# Nanobody variants against a Nocardia Rieske subunit

The target was the Rieske iron-sulfur subunit of the cytochrome bc1 complex from Nocardia.

Target sequence: MSSHLPAPSRRVLLGTAGALAAGAATGCGSGQASDDRSAEPFTVNMADIPVGGGTVFPERATVVTQPQPGQFRAFSAICPHRGCAVTTVDDDAIICPCHGSRFRTSDGAVTNGPAEQPLEPRTITATATELRIS

Starting nanobody, numbered sequentially along the chain: EVQLVESGGGLVQAGGSLRLSCAASGFTVGNVLMGWYRQAPGKQRVVVASINSEGKTEYPDSVKGRFTISRDNAKNTVYLQMNSLKPEDTAVYYCAKFDLGPLYLNVHWGQGTQVTVSS

Predicted complex (target, then binder):
Amino acid sequence: MSSHLPAPSRRVLLGTAGALAAGAATGCGSGQASDDRSAEPFTVNMADIPVGGGTVFPERATVVTQPQPGQFRAFSAICPHRGCAVTTVDDDAIICPCHGSRFRTSDGAVTNGPAEQPLEPRTITATATELRIS
Amino acid sequence: EVQLVESGGGLVQAGGSLRLSCAASGFTVGNVLMGWYRQAPGKQRVVVASINSEGKTEYPDSVKGRFTISRDNAKNTVYLQMNSLKPEDTAVYYCAKFDLGPLYLNVHWGQGTQVTVSS
């Protein structure tokens, strides 16, 4: 751990290679541990997303929905109320099991509390067969 | 309003050729990802050709060398040339337009055109 290391305004790297493992973990306020696969981009097949519903990808902390044929959306699966993961999509409802919050598949908006904020949207790009979520 | 109208399907003998057309309105075909998909009875809809805004094309191995996607930006039309047709190419063929924003994908489909390849 760097004890005197200032953060980021970068000096030109003219010296030796510093610690190769810079920046990932600690510094100030790096409580998020090593394996944060929920932040990594990943791909899914469009065929795996039910029309009128969606699919939860728990290892990626992401729910991908298809509320109408050919309409795709992606959201964080992390419920904003207390940080529980949503677990199921039942018709037009994305469901958090911990306290019963529900969110609409088309935009992640709260349809039933106690959550008061929508699910965070995630970025989509696409090929002809796959979505890339990031 | 986005509209996609496929035409050119029909009955053809194995080894024959067909050219499908997709007349588009409400957007410019050269600015978006376009594709041709097909759906055989009881099967999922699958891609057989795509062309992106830069003109780069892609094909699955099952049709590579036999199918060619192209577009005519002046006519706002996308084509699928299908050569050396086989009975397994029998399907409904759909034109698809990808409406992609940073937070969504909306795929627009045409109504489809039937292609039947007899042995």

All structures, and all judgments of whether a mutation helped, hurt or preserved binding, were computed rather than measured.

Design 1. Leu33Val shortened a CDR1 side chain that rested against the target's Thr127. Predicted binding after the mutation was far weaker than for the starting nanobody, which remained the reference, meaning the best design so far. The variant could not be placed reliably on the target, so I could only infer that valine lacked the reach or shape to stand in for leucine.

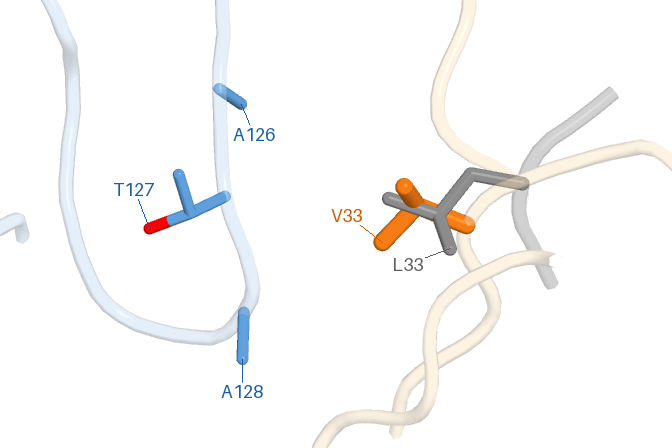
Leu33Val near target Ala126, Thr127 and Ala128, with the old side chain in gray, the new one in orange and target residues in blue. These views use one predicted model apiece and draw its polar contacts as dashes; the text counts only contacts that most of the models share.

Design 2. Pro102Ser replaced a CDR3 proline whose backbone was hydrogen-bonded to that of target Ile124. Built from the reference, this variant was predicted to be much the weaker binder. No convincing complex emerged. Serine could in principle make the same backbone bond, so the proline ring may have mattered for holding the loop in shape.

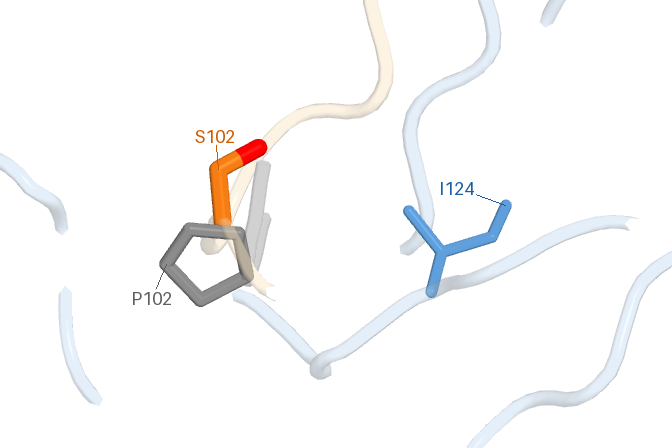
Pro102Ser beside target Ile124.

Design 3. Leu33Phe put an aromatic ring in place of the leucine that touched target Thr127. In the prediction, this sequence bound far more loosely than the reference, and its orientation on the target was uncertain. With both a smaller and a larger hydrophobic residue faring badly, the position seemed to depend on leucine's particular shape.

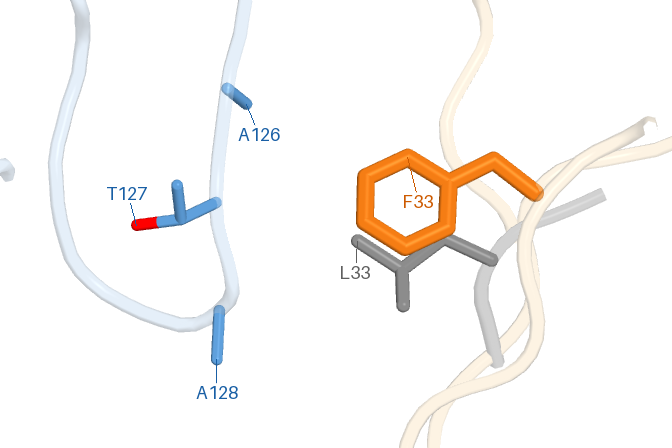
Leu33Phe with target Ala126, Thr127 and Ala128.

Design 4. Tyr104His changed the CDR3 ring that lay against target Arg73. The mutation was expected to impair binding severely, and it left no trustworthy interface to inspect. An electron-rich tyrosine ring is a good partner for arginine, and the smaller, more polar histidine was presumably a poor substitute.

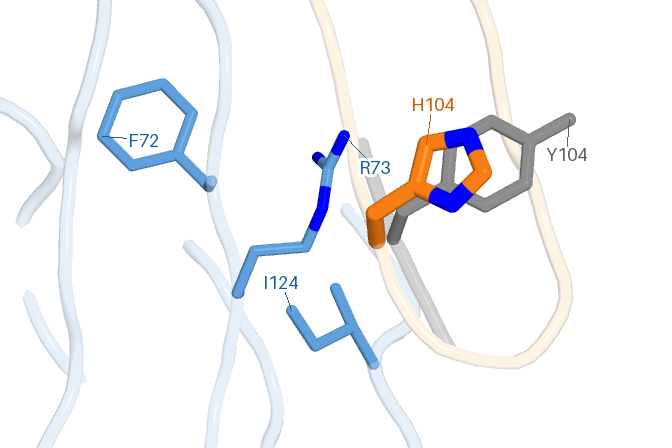
Tyr104His overlaid on the reference pose, with target Phe72, Arg73 and Ile124.

Design 5. Leu103Tyr enlarged a CDR3 residue that leaned on target Pro121. When assessed computationally, the binder outperformed the reference and took its place. Tyr103 kept the contact with Pro121 and also lay along target Arg122 and Thr123. The long, flat side chain probably covered more of this stretch, where a target loop runs into a strand.

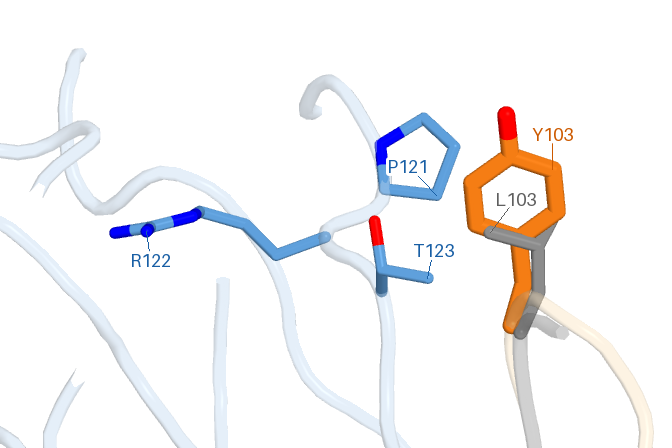
Leu103Tyr with target Pro121, Arg122 and Thr123.

Design 6. Tyr103Asp exchanged that ring, which spanned target Pro121 to Thr123, for a short acidic side chain. Modelled binding was far weaker than for the Tyr103 reference. Asp103 touched only Pro121. Any attraction to the target's nearby arginines apparently failed to make up for the lost packing.

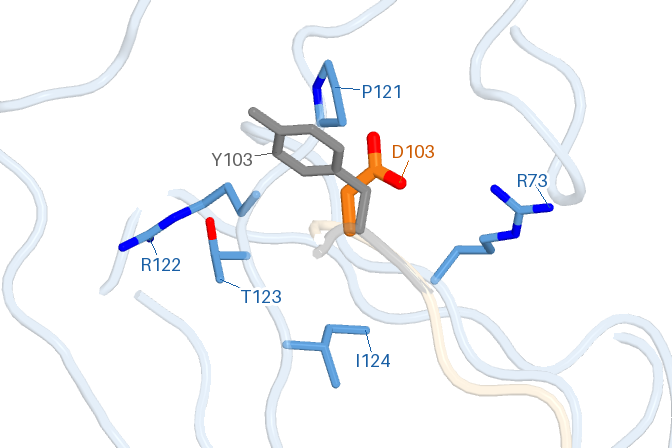
Tyr103Asp with target Arg73 and Pro121 through Ile124.

Design 7. Tyr103Ala cut the same tyrosine, lying along target Pro121 to Thr123, back to a methyl group. The variant came out of the calculation a much weaker binder than the reference. Ala103 merely grazed the target at Phe72 to Ala74, Pro121, Arg122 and Ile124. Since a neutral replacement also did badly, losing the ring seemed explanation enough, without invoking aspartate's charge.

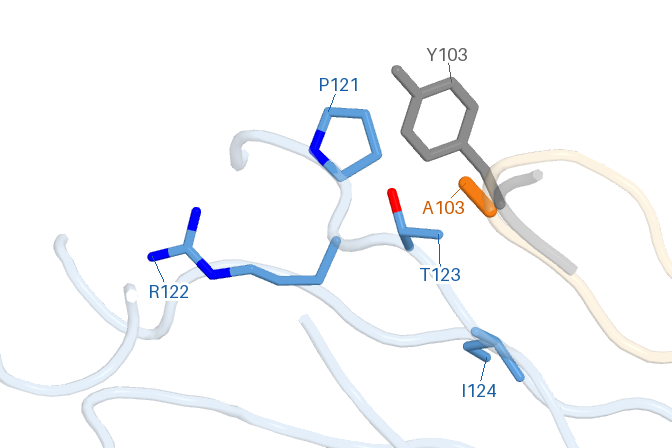
Tyr103Ala with target Pro121 through Ile124.

Design 8. Leu100Gly removed a CDR3 side chain that sat on Ile124 and Thr125 in a target strand. The resulting sequence was predicted to bind far more loosely than the reference. Gly100 made no lasting contact, and the effect spread: binder Leu33 lost target Thr127, and binder Phe98 lost target Ala128, although binder Leu105 picked up target Ala126. The leucine may therefore have both covered the strand and kept neighbouring contacts seated.

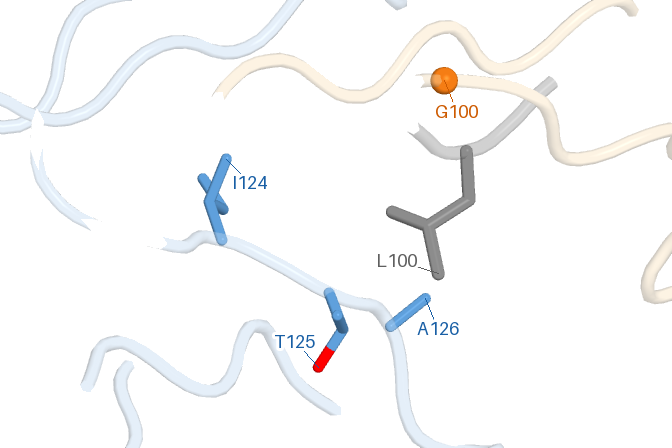
Leu100Gly with target Ile124, Thr125 and Ala126.

Design 9. Thr57Ile altered a CDR2 residue that had no persistent contact with the target. By the prediction it improved binding, and the design, carrying Ile57 and Tyr103, became the reference. Ile57 made no stable contact either. Binder Phe98 regained a contact with target Met46 that had been present in the starting complex. An indirect effect was possible, but the contacts did not really explain the gain.

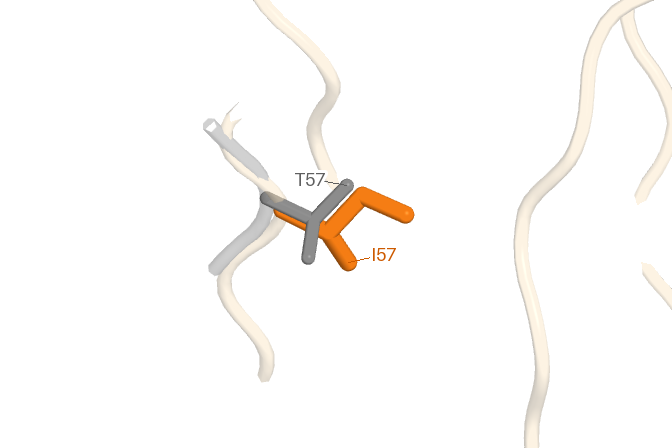
Thr57Ile, with no target residue near enough to be drawn.

Design 10. Leu100Val placed a shorter, beta-branched residue where leucine met target Ile124 and Thr125. On assessment, its predicted binding fell far short of the reference. Val100 held on to Thr125 but not Ile124, while binder Leu105 again gained target Ala126. Hydrophobic character alone appeared insufficient without the length to reach Ile124.

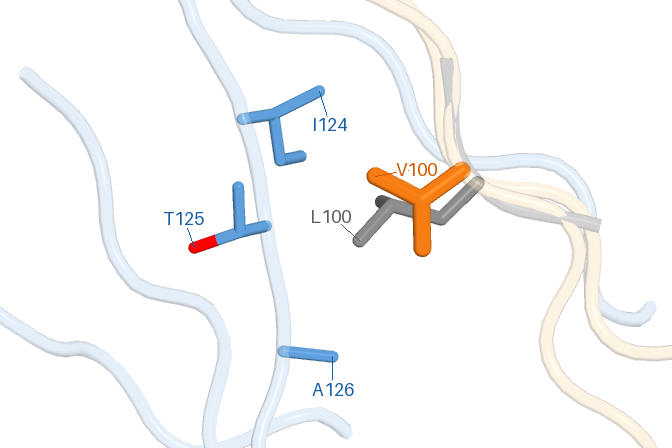
Leu100Val with target Ile124, Thr125 and Ala126.

Design 11. Asn106Trp substituted a large aromatic residue for the CDR3 asparagine that hydrogen-bonded to target Arg73. Computed binding afterwards was far weaker than for the reference, with no well-defined arrangement of the two proteins. Tryptophan has no side-chain oxygen to accept a hydrogen bond from arginine, and its bulk may have added to the cost.

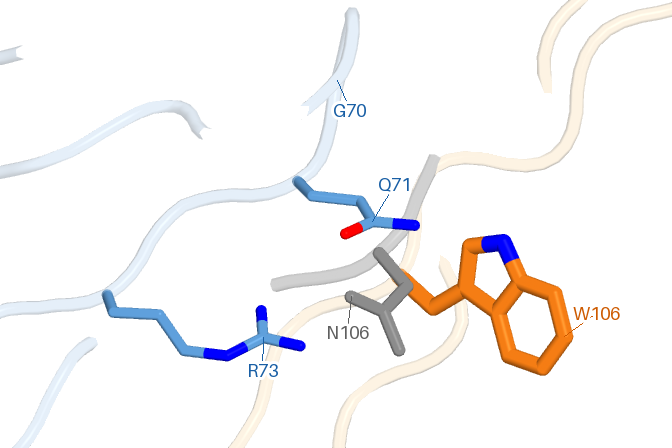
Asn106Trp overlaid on the reference pose, with target Gly70, Gln71 and Arg73.

Design 12. Val107Ile added a carbon to a CDR3 residue that lay against target Gly70 and shared a backbone hydrogen bond with it. Made from the reference, the variant was predicted to be the stronger binder, and Ile107 was carried forward with Ile57 and Tyr103. The interactions with Gly70 persisted, and binder Phe98 now also touched target Thr127. Isoleucine keeps the beta-branching that suits an extended backbone, and its extra volume may have settled the loop more snugly.

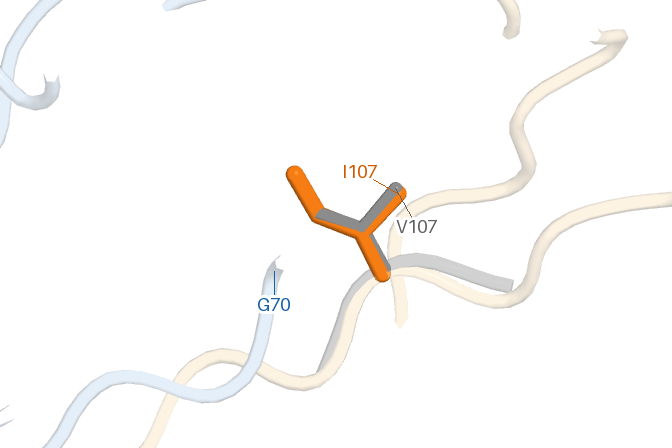
Val107Ile beside target Gly70.

Design 13. Asn106Pro introduced proline at the position that hydrogen-bonded to target Arg73. As modelled, this sequence bound far more loosely than the new reference and found no dependable placement. Neither proline nor tryptophan offered asparagine's side-chain amide, which pointed to the Arg73 bond as the shared loss. Proline may also have distorted the backbone between binder residues 105 and 107, both of which paired with the target.

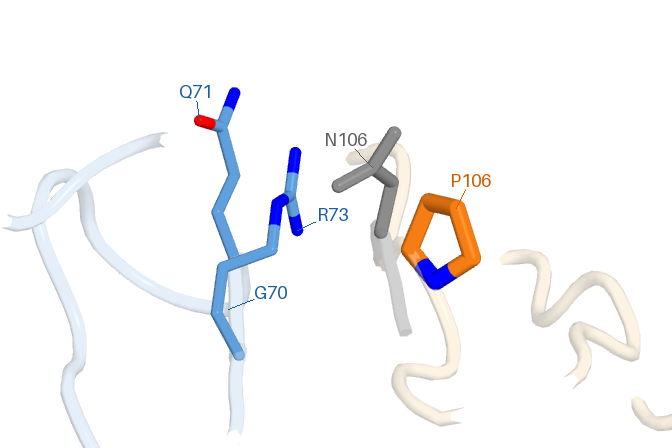
Asn106Pro overlaid on the reference pose, with target Gly70, Gln71 and Arg73.

Design 14. Leu100Phe brought a ring to the site where leucine covered target Ile124 and Thr125. The calculation indicated that it greatly impaired binding. Phe100 lay on target Thr125 and Ala126 instead, and binder Phe98 lost target Thr127. Glycine, valine and phenylalanine had all given up Ile124, suggesting that leucine's fit against that residue was what counted.

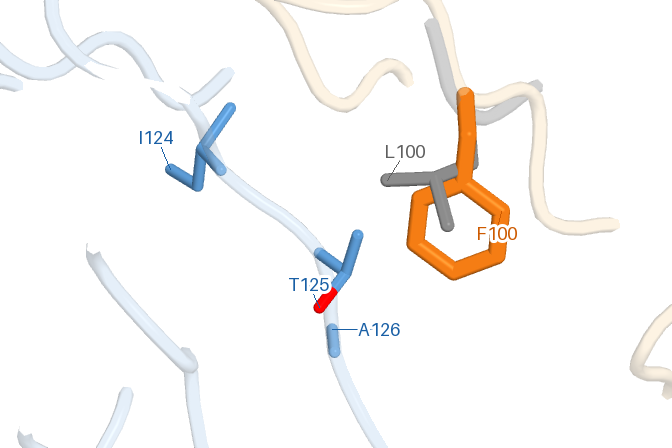
Leu100Phe with target Ile124, Thr125 and Ala126.

Design 15. Phe98Ile swapped a branched aliphatic side chain for the CDR3 ring that contacted target Met46, Thr127 and Ala128. In predicted binding, the design badly underperformed the reference. Its complex was too uncertain to read, but isoleucine was plausibly unable to bridge from the target helix bearing Met46 to the loop bearing Thr127 and Ala128.

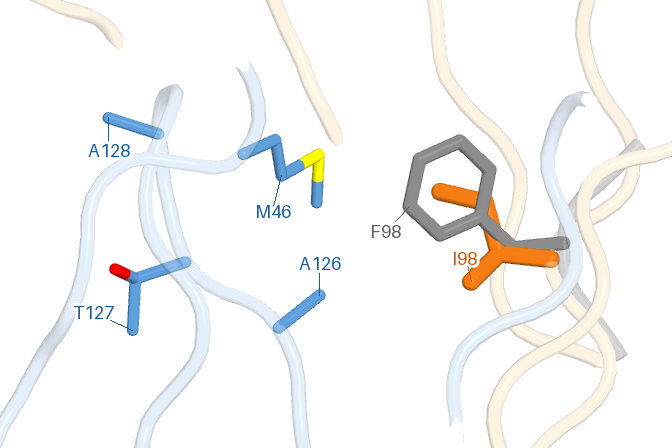
Phe98Ile with target Met46, Ala126, Thr127 and Ala128.

Design 16. Leu105Phe enlarged a CDR3 residue that nestled against target Phe72 and used its backbone to hydrogen-bond with the Phe72 main chain and with target Arg73. Binding was predicted to be far weaker than for the reference, and no reliable binding mode was found. The leucine sat near hydrophobic target residues, where a rigid ring may not have fitted without disturbing the backbone pairing.

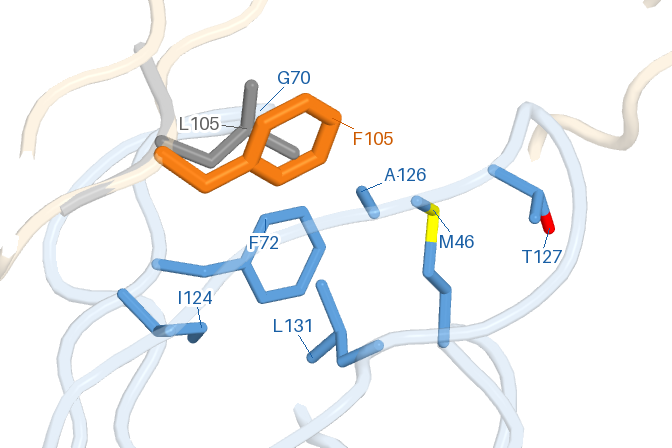
Leu105Phe among target residues including Met46, Phe72, Ile124 and Leu131.

The best design overall was design 12, Thr57Ile/Leu103Tyr/Val107Ile. It was predicted to bind far better than the starting nanobody, and its interface was modelled with confidence.

Final sequence: EVQLVESGGGLVQAGGSLRLSCAASGFTVGNVLMGWYRQAPGKQRVVVASINSEGKIEYPDSVKGRFTISRDNAKNTVYLQMNSLKPEDTAVYYCAKFDLGPYYLNIHWGQGTQVTVSS

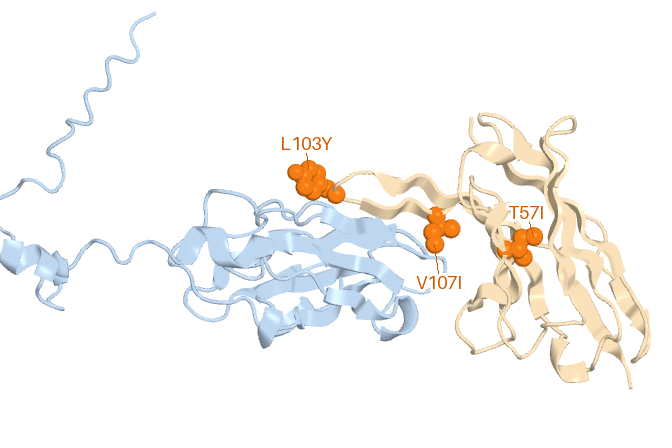
The whole final complex, with the target in pale blue, the binder in pale orange and the Thr57Ile/Leu103Tyr/Val107Ile side chains as orange spheres.

Against this target, the predictions favored a CDR3 that paired its backbone with the target's, through binder Pro102 to Ile124, Leu105 to Phe72 and Ile107 to Gly70. Proline was preferred to serine at 102, leucine to phenylalanine at 105, and isoleucine to valine at 107. Around that pairing, they favored aromatic rings at binder 98, between target Met46 and the Thr127 loop, and at binder 103, along target Pro121 to Thr123. Target Arg73 was best served by the ring of binder Tyr104 and the amide of Asn106, while leucine suited binder 33 against target Thr127 and binder 100 against target Ile124 and Thr125. Isoleucine was also preferred at binder 57, for unclear reasons. In the framework, Tyr37 and Trp109 hydrogen-bonded to the target backbone at Ala128 and Pro69 respectively, though neither was varied.

The changes to avoid, going by the predictions, were shrinking or removing the binder's rings at 98, 103 and 104, resizing its leucines at 33 and 100 in either direction, enlarging Leu105, and giving up the rigidity of Pro102 or the hydrogen-bonding side chain of Asn106.